Q: What is the target, and where does the binder sit on it?

A: It is an archease domain-containing protein from unclassified Chloroflexota. The site combines an exposed strand edge, the helix beside it and a nearby stretch bearing a tyrosine. All structures and outcomes here are computed predictions, not measurements.

Q: Here is the target sequence: MTPDKPEGFVEIEHTADISLRIWATTLKDLFKLAVDGLNSIIEIDVDDTDPGNFQEFYIEDIDLESMLVSLLNECNFKIQDDNLCARITEIFIENEKISGRLFLKKIIGFRNEIKAVTYHNLKINHSNKGYSVVIVFDV

And here is the starting minibinder, 72 residues long: MITVKVKITEATRKGARPHREEGKIAVFIRYLLKDGRLGLRSLRVEIEPDKKEYSAEFELEDNDILLSAEIN

How do they meet?

A: The binder's third strand pairs with the target's edge, with backbone hydrogen bonds from binder L38 and L40 to target E56, Y58 and E60. On the binder's second strand, F28 and R30 face the target helix. Each variant is compared with the template, the best design so far, which is initially this sequence.

Q: What does L38W do?

A: It gives a poorer predicted binder. Tryptophan keeps the backbone bonds and the contact with target Q55, but loses leucine's contact with target E74. The larger ring probably fits less well between strand and helix, and a new hydrogen bond from binder E70 to target N73 does not compensate.

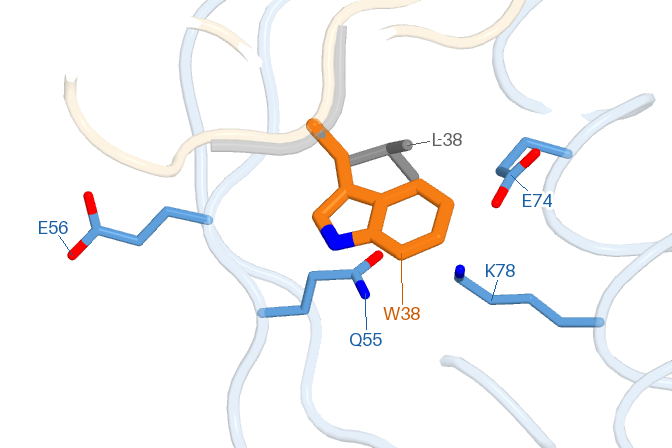
Binder L38W, with the old side chain gray, the new one orange, and target Q55, E56, E74 and K78 blue. Each close-up shows one of several predicted models, with close polar atoms joined by dashes; the discussion ignores those that don't recur across predictions.

Q: How about R30Y?

A: It is predicted to be strongly deleterious. Arginine lies against target E74 and F77 and forms a salt bridge with E74, whereas the tyrosine variant cannot be placed reliably on the target. A rigid, neutral ring may be a poor substitute for a flexible, charged chain here.

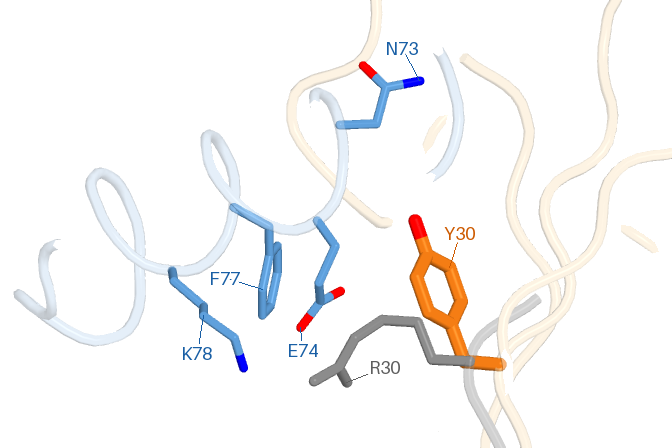
Binder R30Y with target N73, E74, F77 and K78.

Q: And L38P?

A: This is expected to hurt greatly, and no dependable binding arrangement emerges. Leucine's backbone pairs with target E56 and Y58. Proline lacks an amide hydrogen and constrains the backbone, so it probably disrupts that pairing.

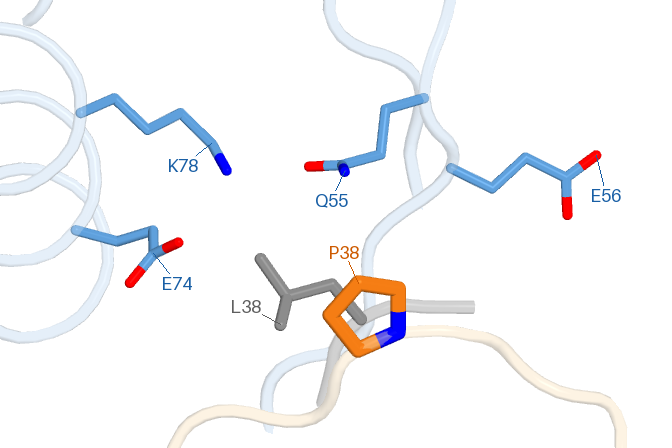
Binder L38P with target Q55, E56, E74 and K78.

Q: What happens with L40F, further along that strand?

A: The variant is a much poorer predicted binder. Leucine touches target I59 and E74, and phenylalanine also reaches target F57, S70 and L71. However, the backbone bond to target E60 disappears, binder A26 leaves target Y119, and binder F28 leaves target V69. The extra bulk may wedge the surfaces apart.

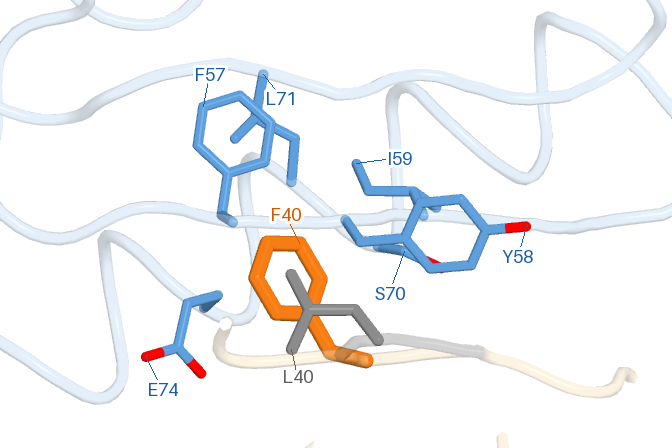
Binder L40F among target F57, Y58, I59, S70, L71 and E74.

Q: What about K7E, on the first strand?

A: It is predicted to be beneficial and becomes the template. Neither residue makes lasting contact with the target, though binder E70 gains a hydrogen bond to target N73. The charge reversal may act indirectly, but the contacts do not show how.

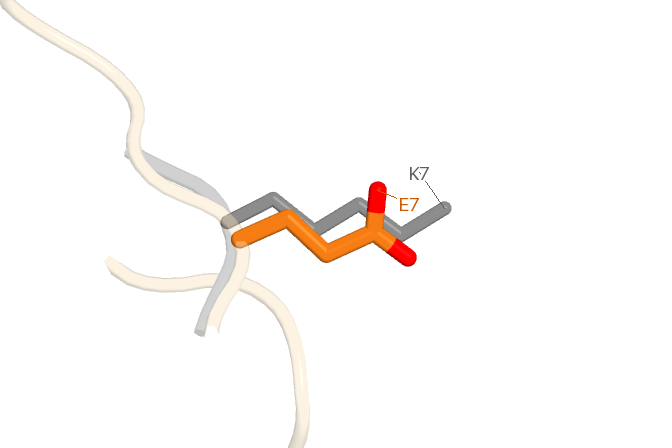
Binder K7E, with no target residue near enough to draw.

Q: How does K34E+L43Q+N72Q fare?

A: It is predicted to be neutral, so the template stays. Binder positions 34, in a loop, and 43, on the third strand, remain out of contact. On the fifth strand, N72 only grazes the target, while the longer glutamine rests against target A116 and hydrogen bonds to the V117 backbone. Binder R17 also meets target D138, without evident benefit.

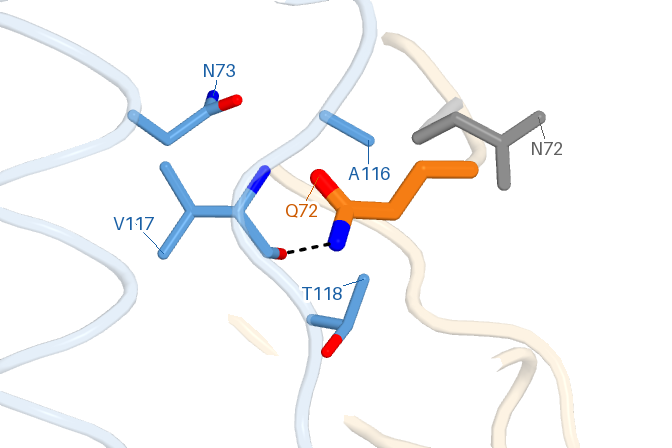
Binder N72Q with target N73, A116, V117 and T118.

Q: And S68G+E70Q+N72Q, all on the fifth strand?

A: This is a better predicted binder, and these replacements join K7E in the template. Binder Q70 keeps glutamate's hydrogen bond to target N73 and adds contact with target F77. Binder Q72 also bonds to N73, while position 68 stays out of contact. A neutral amide may suit the neighboring aromatic ring better than a charge does, but no single replacement can be credited.

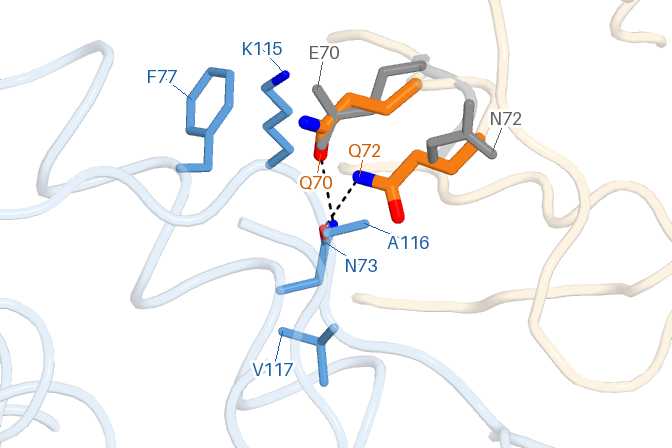
Binder E70Q and N72Q with target N73, F77, K115, A116 and V117.

Q: What does L33Y do on the second strand?

A: It is expected to hurt badly. Both side chains touch target Y58, but binder R37 now loses that ring, and binder Q70 loses target N73 and F77. New contacts from binder R44 to target S66 and binder Q72 to target A116 suggest that the larger residue shifts the binder's seating.

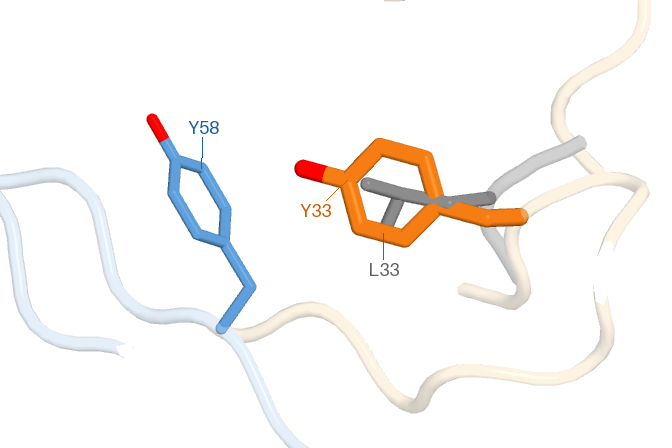
Binder L33Y beside target Y58.

Q: What comes of R17G+R30Y+L38H?

A: The combination is predicted to be strongly deleterious, with no trustworthy placement. It removes the salt bridges from binder loop residue R17 to target D138 and from binder R30 to target E74. It also puts a polar ring where leucine meets target Q55, F57 and E74. R30Y alone is very damaging in the starting design and could suffice here.

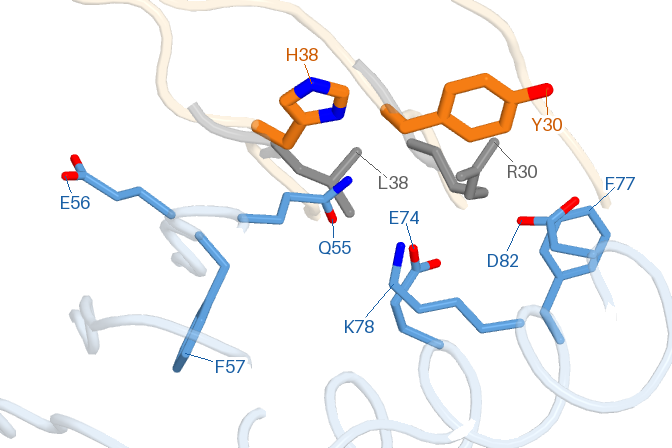
Binder L38H and R30Y with target Q55, E56, F57, E74, F77, K78 and D82.

Q: How about R20L, in a loop?

A: Predicted binding is essentially unchanged. Arginine forms a salt bridge with target D17 and touches target T118, and leucine does neither. Those contacts seem dispensable, perhaps because water competes for an exposed ion pair. The template keeps R20.

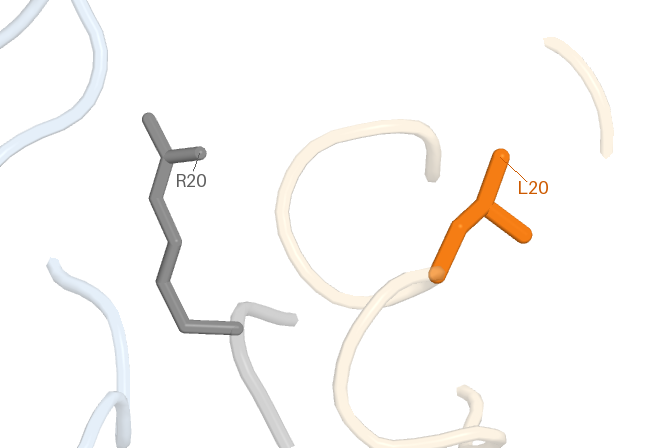
Binder R20L, with the old binder overlaid on the new pose and no target residue near enough to draw.

Q: And N63T?

A: This replacement is predicted to be neutral and is not kept. It exchanges small polar side chains in a binder loop, and neither engages the target.

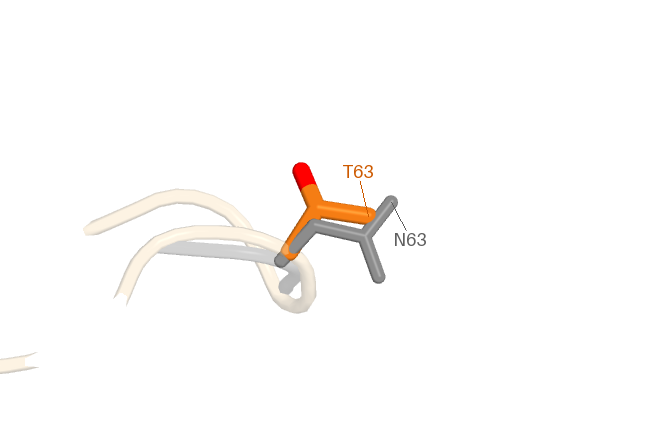
Binder N63T, with no target residue in drawing range.

Q: What happens with A26V+R30I+R37Y?

A: It is a far poorer predicted binder, whose position on the target is uncertain. In the template, A26 on the second strand skims target Y119, R30 pairs with target E74, and R37 on the third strand lies along target E56 and Y58. Losing both flexible, positive chains beside acidic residues is a plausible cause, though the effects cannot be separated.

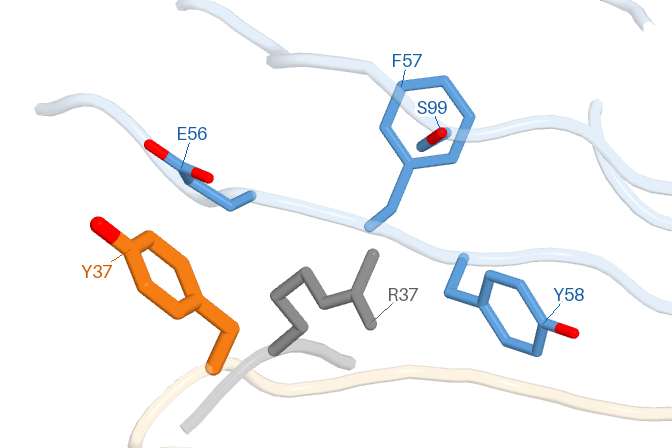
Binder R37Y, overlaid on the earlier design's pose, with target E56, F57, Y58 and S99.

Q: What does F28W do?

A: It is expected to hurt. Phenylalanine sits against V69, S70 and N73 of the target helix, and tryptophan loses V69. Hydrogen bonds from binder S42 to target S70 and binder Q70 to target N73 also vanish. Despite new contacts from binder L40 and Q72, the larger ring seems to unsettle its neighbors.

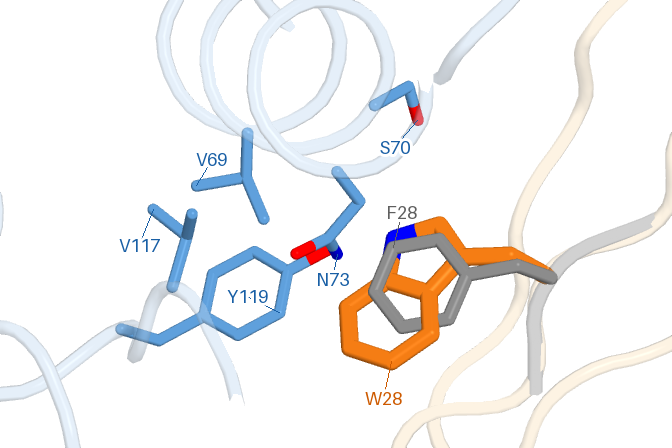
Binder F28W with target V69, S70, N73, V117 and Y119.

Q: How does H19N+V45I+L66F compare?

A: It is expected to make little difference and is not adopted. Binder loop residue H19 touches target Y119, and asparagine keeps that contact while adding a hydrogen bond to its backbone. The larger hydrophobic residues at binder strand positions 45 and 66 stay clear of the target, like the originals.

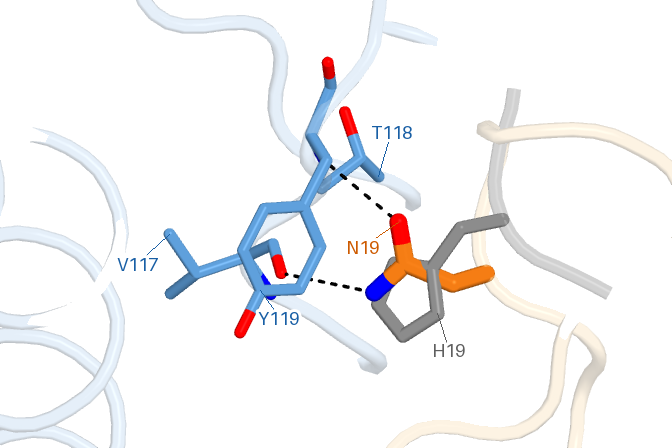
Binder H19N with target V117, T118 and Y119.

Q: And H19N+I25L+D64S?

A: The prediction is neutral again, leaving the template as it is. Binder N19 touches target Y119, here without the hydrogen bond. Binder positions 25, on the second strand, and 64, in a loop, have no persistent partner before or after. Binder Q70 loses target F77 at no apparent cost, so that contact may not be essential.

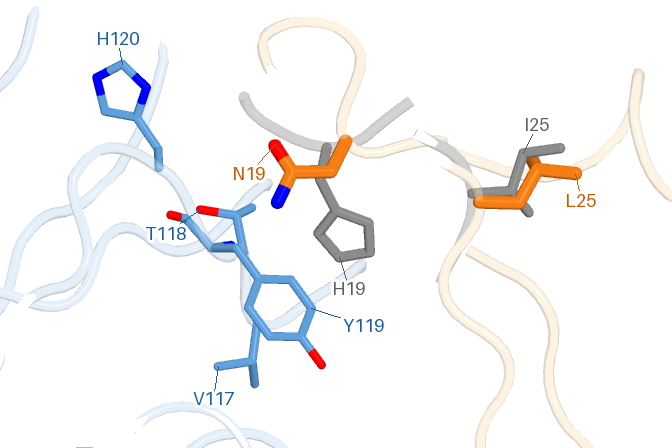
Binder H19N and I25L with target V117, T118, Y119 and H120.

Q: What about D62N?

A: It is neither a better nor a poorer predicted binder, and is not carried forward. It removes a negative charge from a binder loop position that stays off the interface. Binder R17 gains some packing against target D138, to no clear effect.

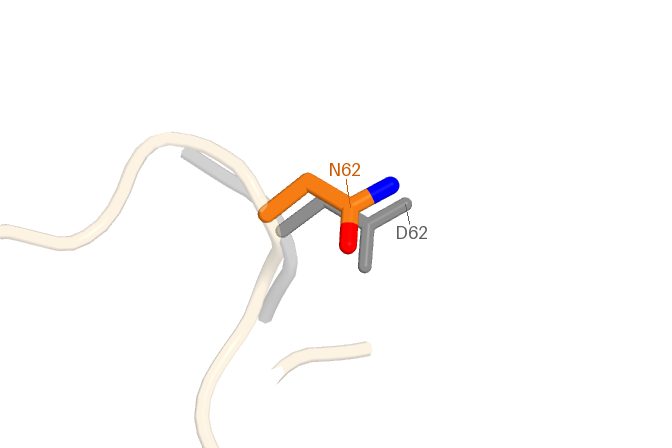
Binder D62N, with no target residue close enough to show.

Q: What is the result of R20I+R30E+R44K?

A: It is predicted to be deleterious. Binder E30 still touches target E74 and F77, but puts a negative charge beside E74 in place of the salt bridge. Binder I20 loses target D17 and T118, while K44 keeps arginine's contact with target Y119. Since R20L sheds the same contacts harmlessly, repulsion at position 30 is the likeliest cause. The complex still holds its arrangement, which suggests that R30Y suffers from shape as well as lost charge.

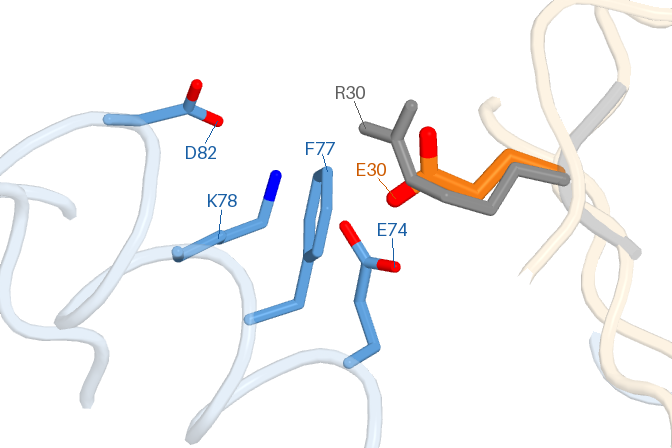
Binder R30E with target E74, F77, K78 and D82.

Q: How about F28R+R30W+S42H?

A: This is expected to hurt severely, and the model finds no convincing complex. Against the target helix, a charge replaces the binder's phenyl ring and a bulky ring replaces its arginine. Histidine also supplants the small serine that hydrogen bonds to target D61 and S70. Any of these could contribute.

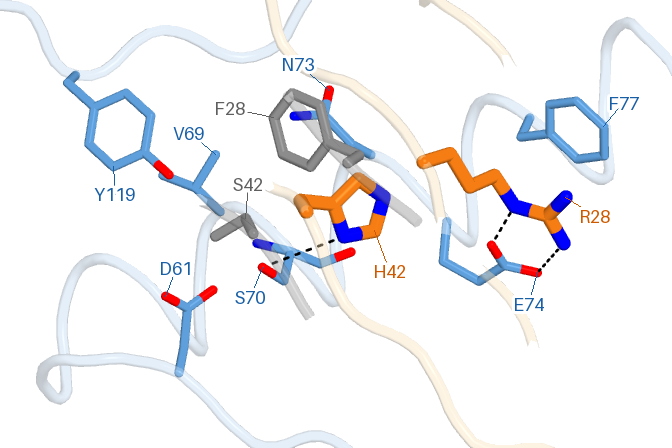
Binder S42H and F28R with target D61, V69, S70, N73, E74, F77 and Y119.

Q: And F28Y?

A: It makes a poorer predicted binder. Tyrosine keeps the contacts with target V69, S70 and N73 and adds a hydrogen bond to N73, while binder R44 gains a salt bridge with target D63. Yet binder Q70 loses target N73 and F77, and binder S42 loses its bond to target S70. The hydroxyl may compete with an existing polar network.

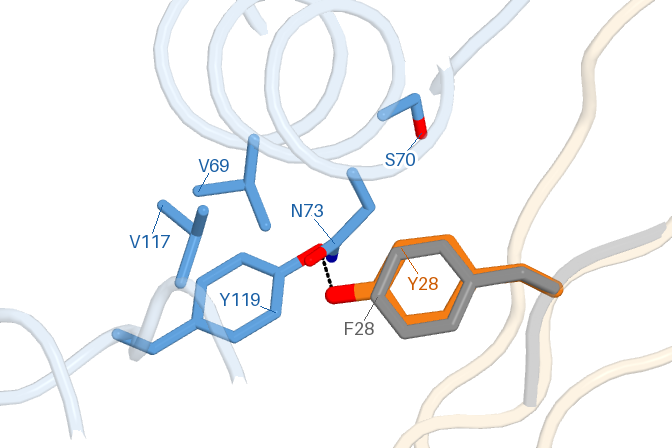
Binder F28Y with target V69, S70, N73, V117 and Y119.

Q: Which design comes out best overall?

A: The template carrying K7E+S68G+E70Q+N72Q, which is a better predicted binder than the start and has a confidently modelled interface. Its sequence is: MITVKVEITEATRKGARPHREEGKIAVFIRYLLKDGRLGLRSLRVEIEPDKKEYSAEFELEDNDILLGAQIQ

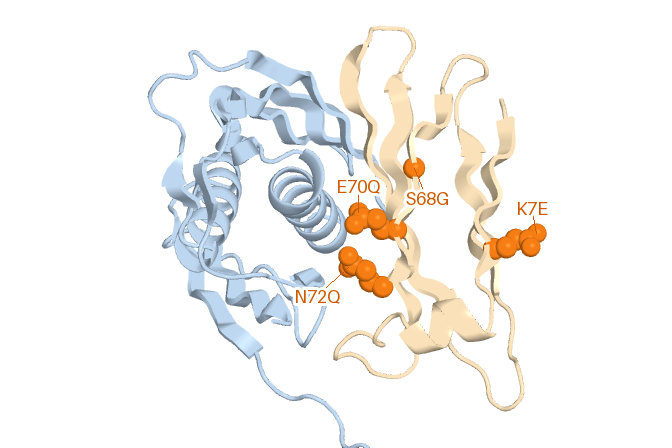
The whole final complex, with the target pale blue, the binder pale orange and side chains that differ from the start as orange spheres.

Q: What does this target want from a binder?

A: The predictions favor a strand paired with target E56, Y58 and E60, with leucines at binder positions 38 and 40, and they retain a small hydrogen-bonding serine at 42. Facing the target helix, they favor phenylalanine at binder position 28 and arginine at 30, paired with target E74. Leucine suits binder position 33, beside target Y58. Binder Q70 and Q72, near target N73, are favored as a set with G68, and E7 is favored without direct contact.

The predictions argue against proline in the pairing strand, aromatic replacements at binder positions 30, 33, 38 and 40, a larger or more polar ring at 28, and probably a negative charge at 30. Binder loop positions 19, 20, 62 and 63 appear tolerant. At the center of this interface, an added contact tends not to pay when it displaces those already there.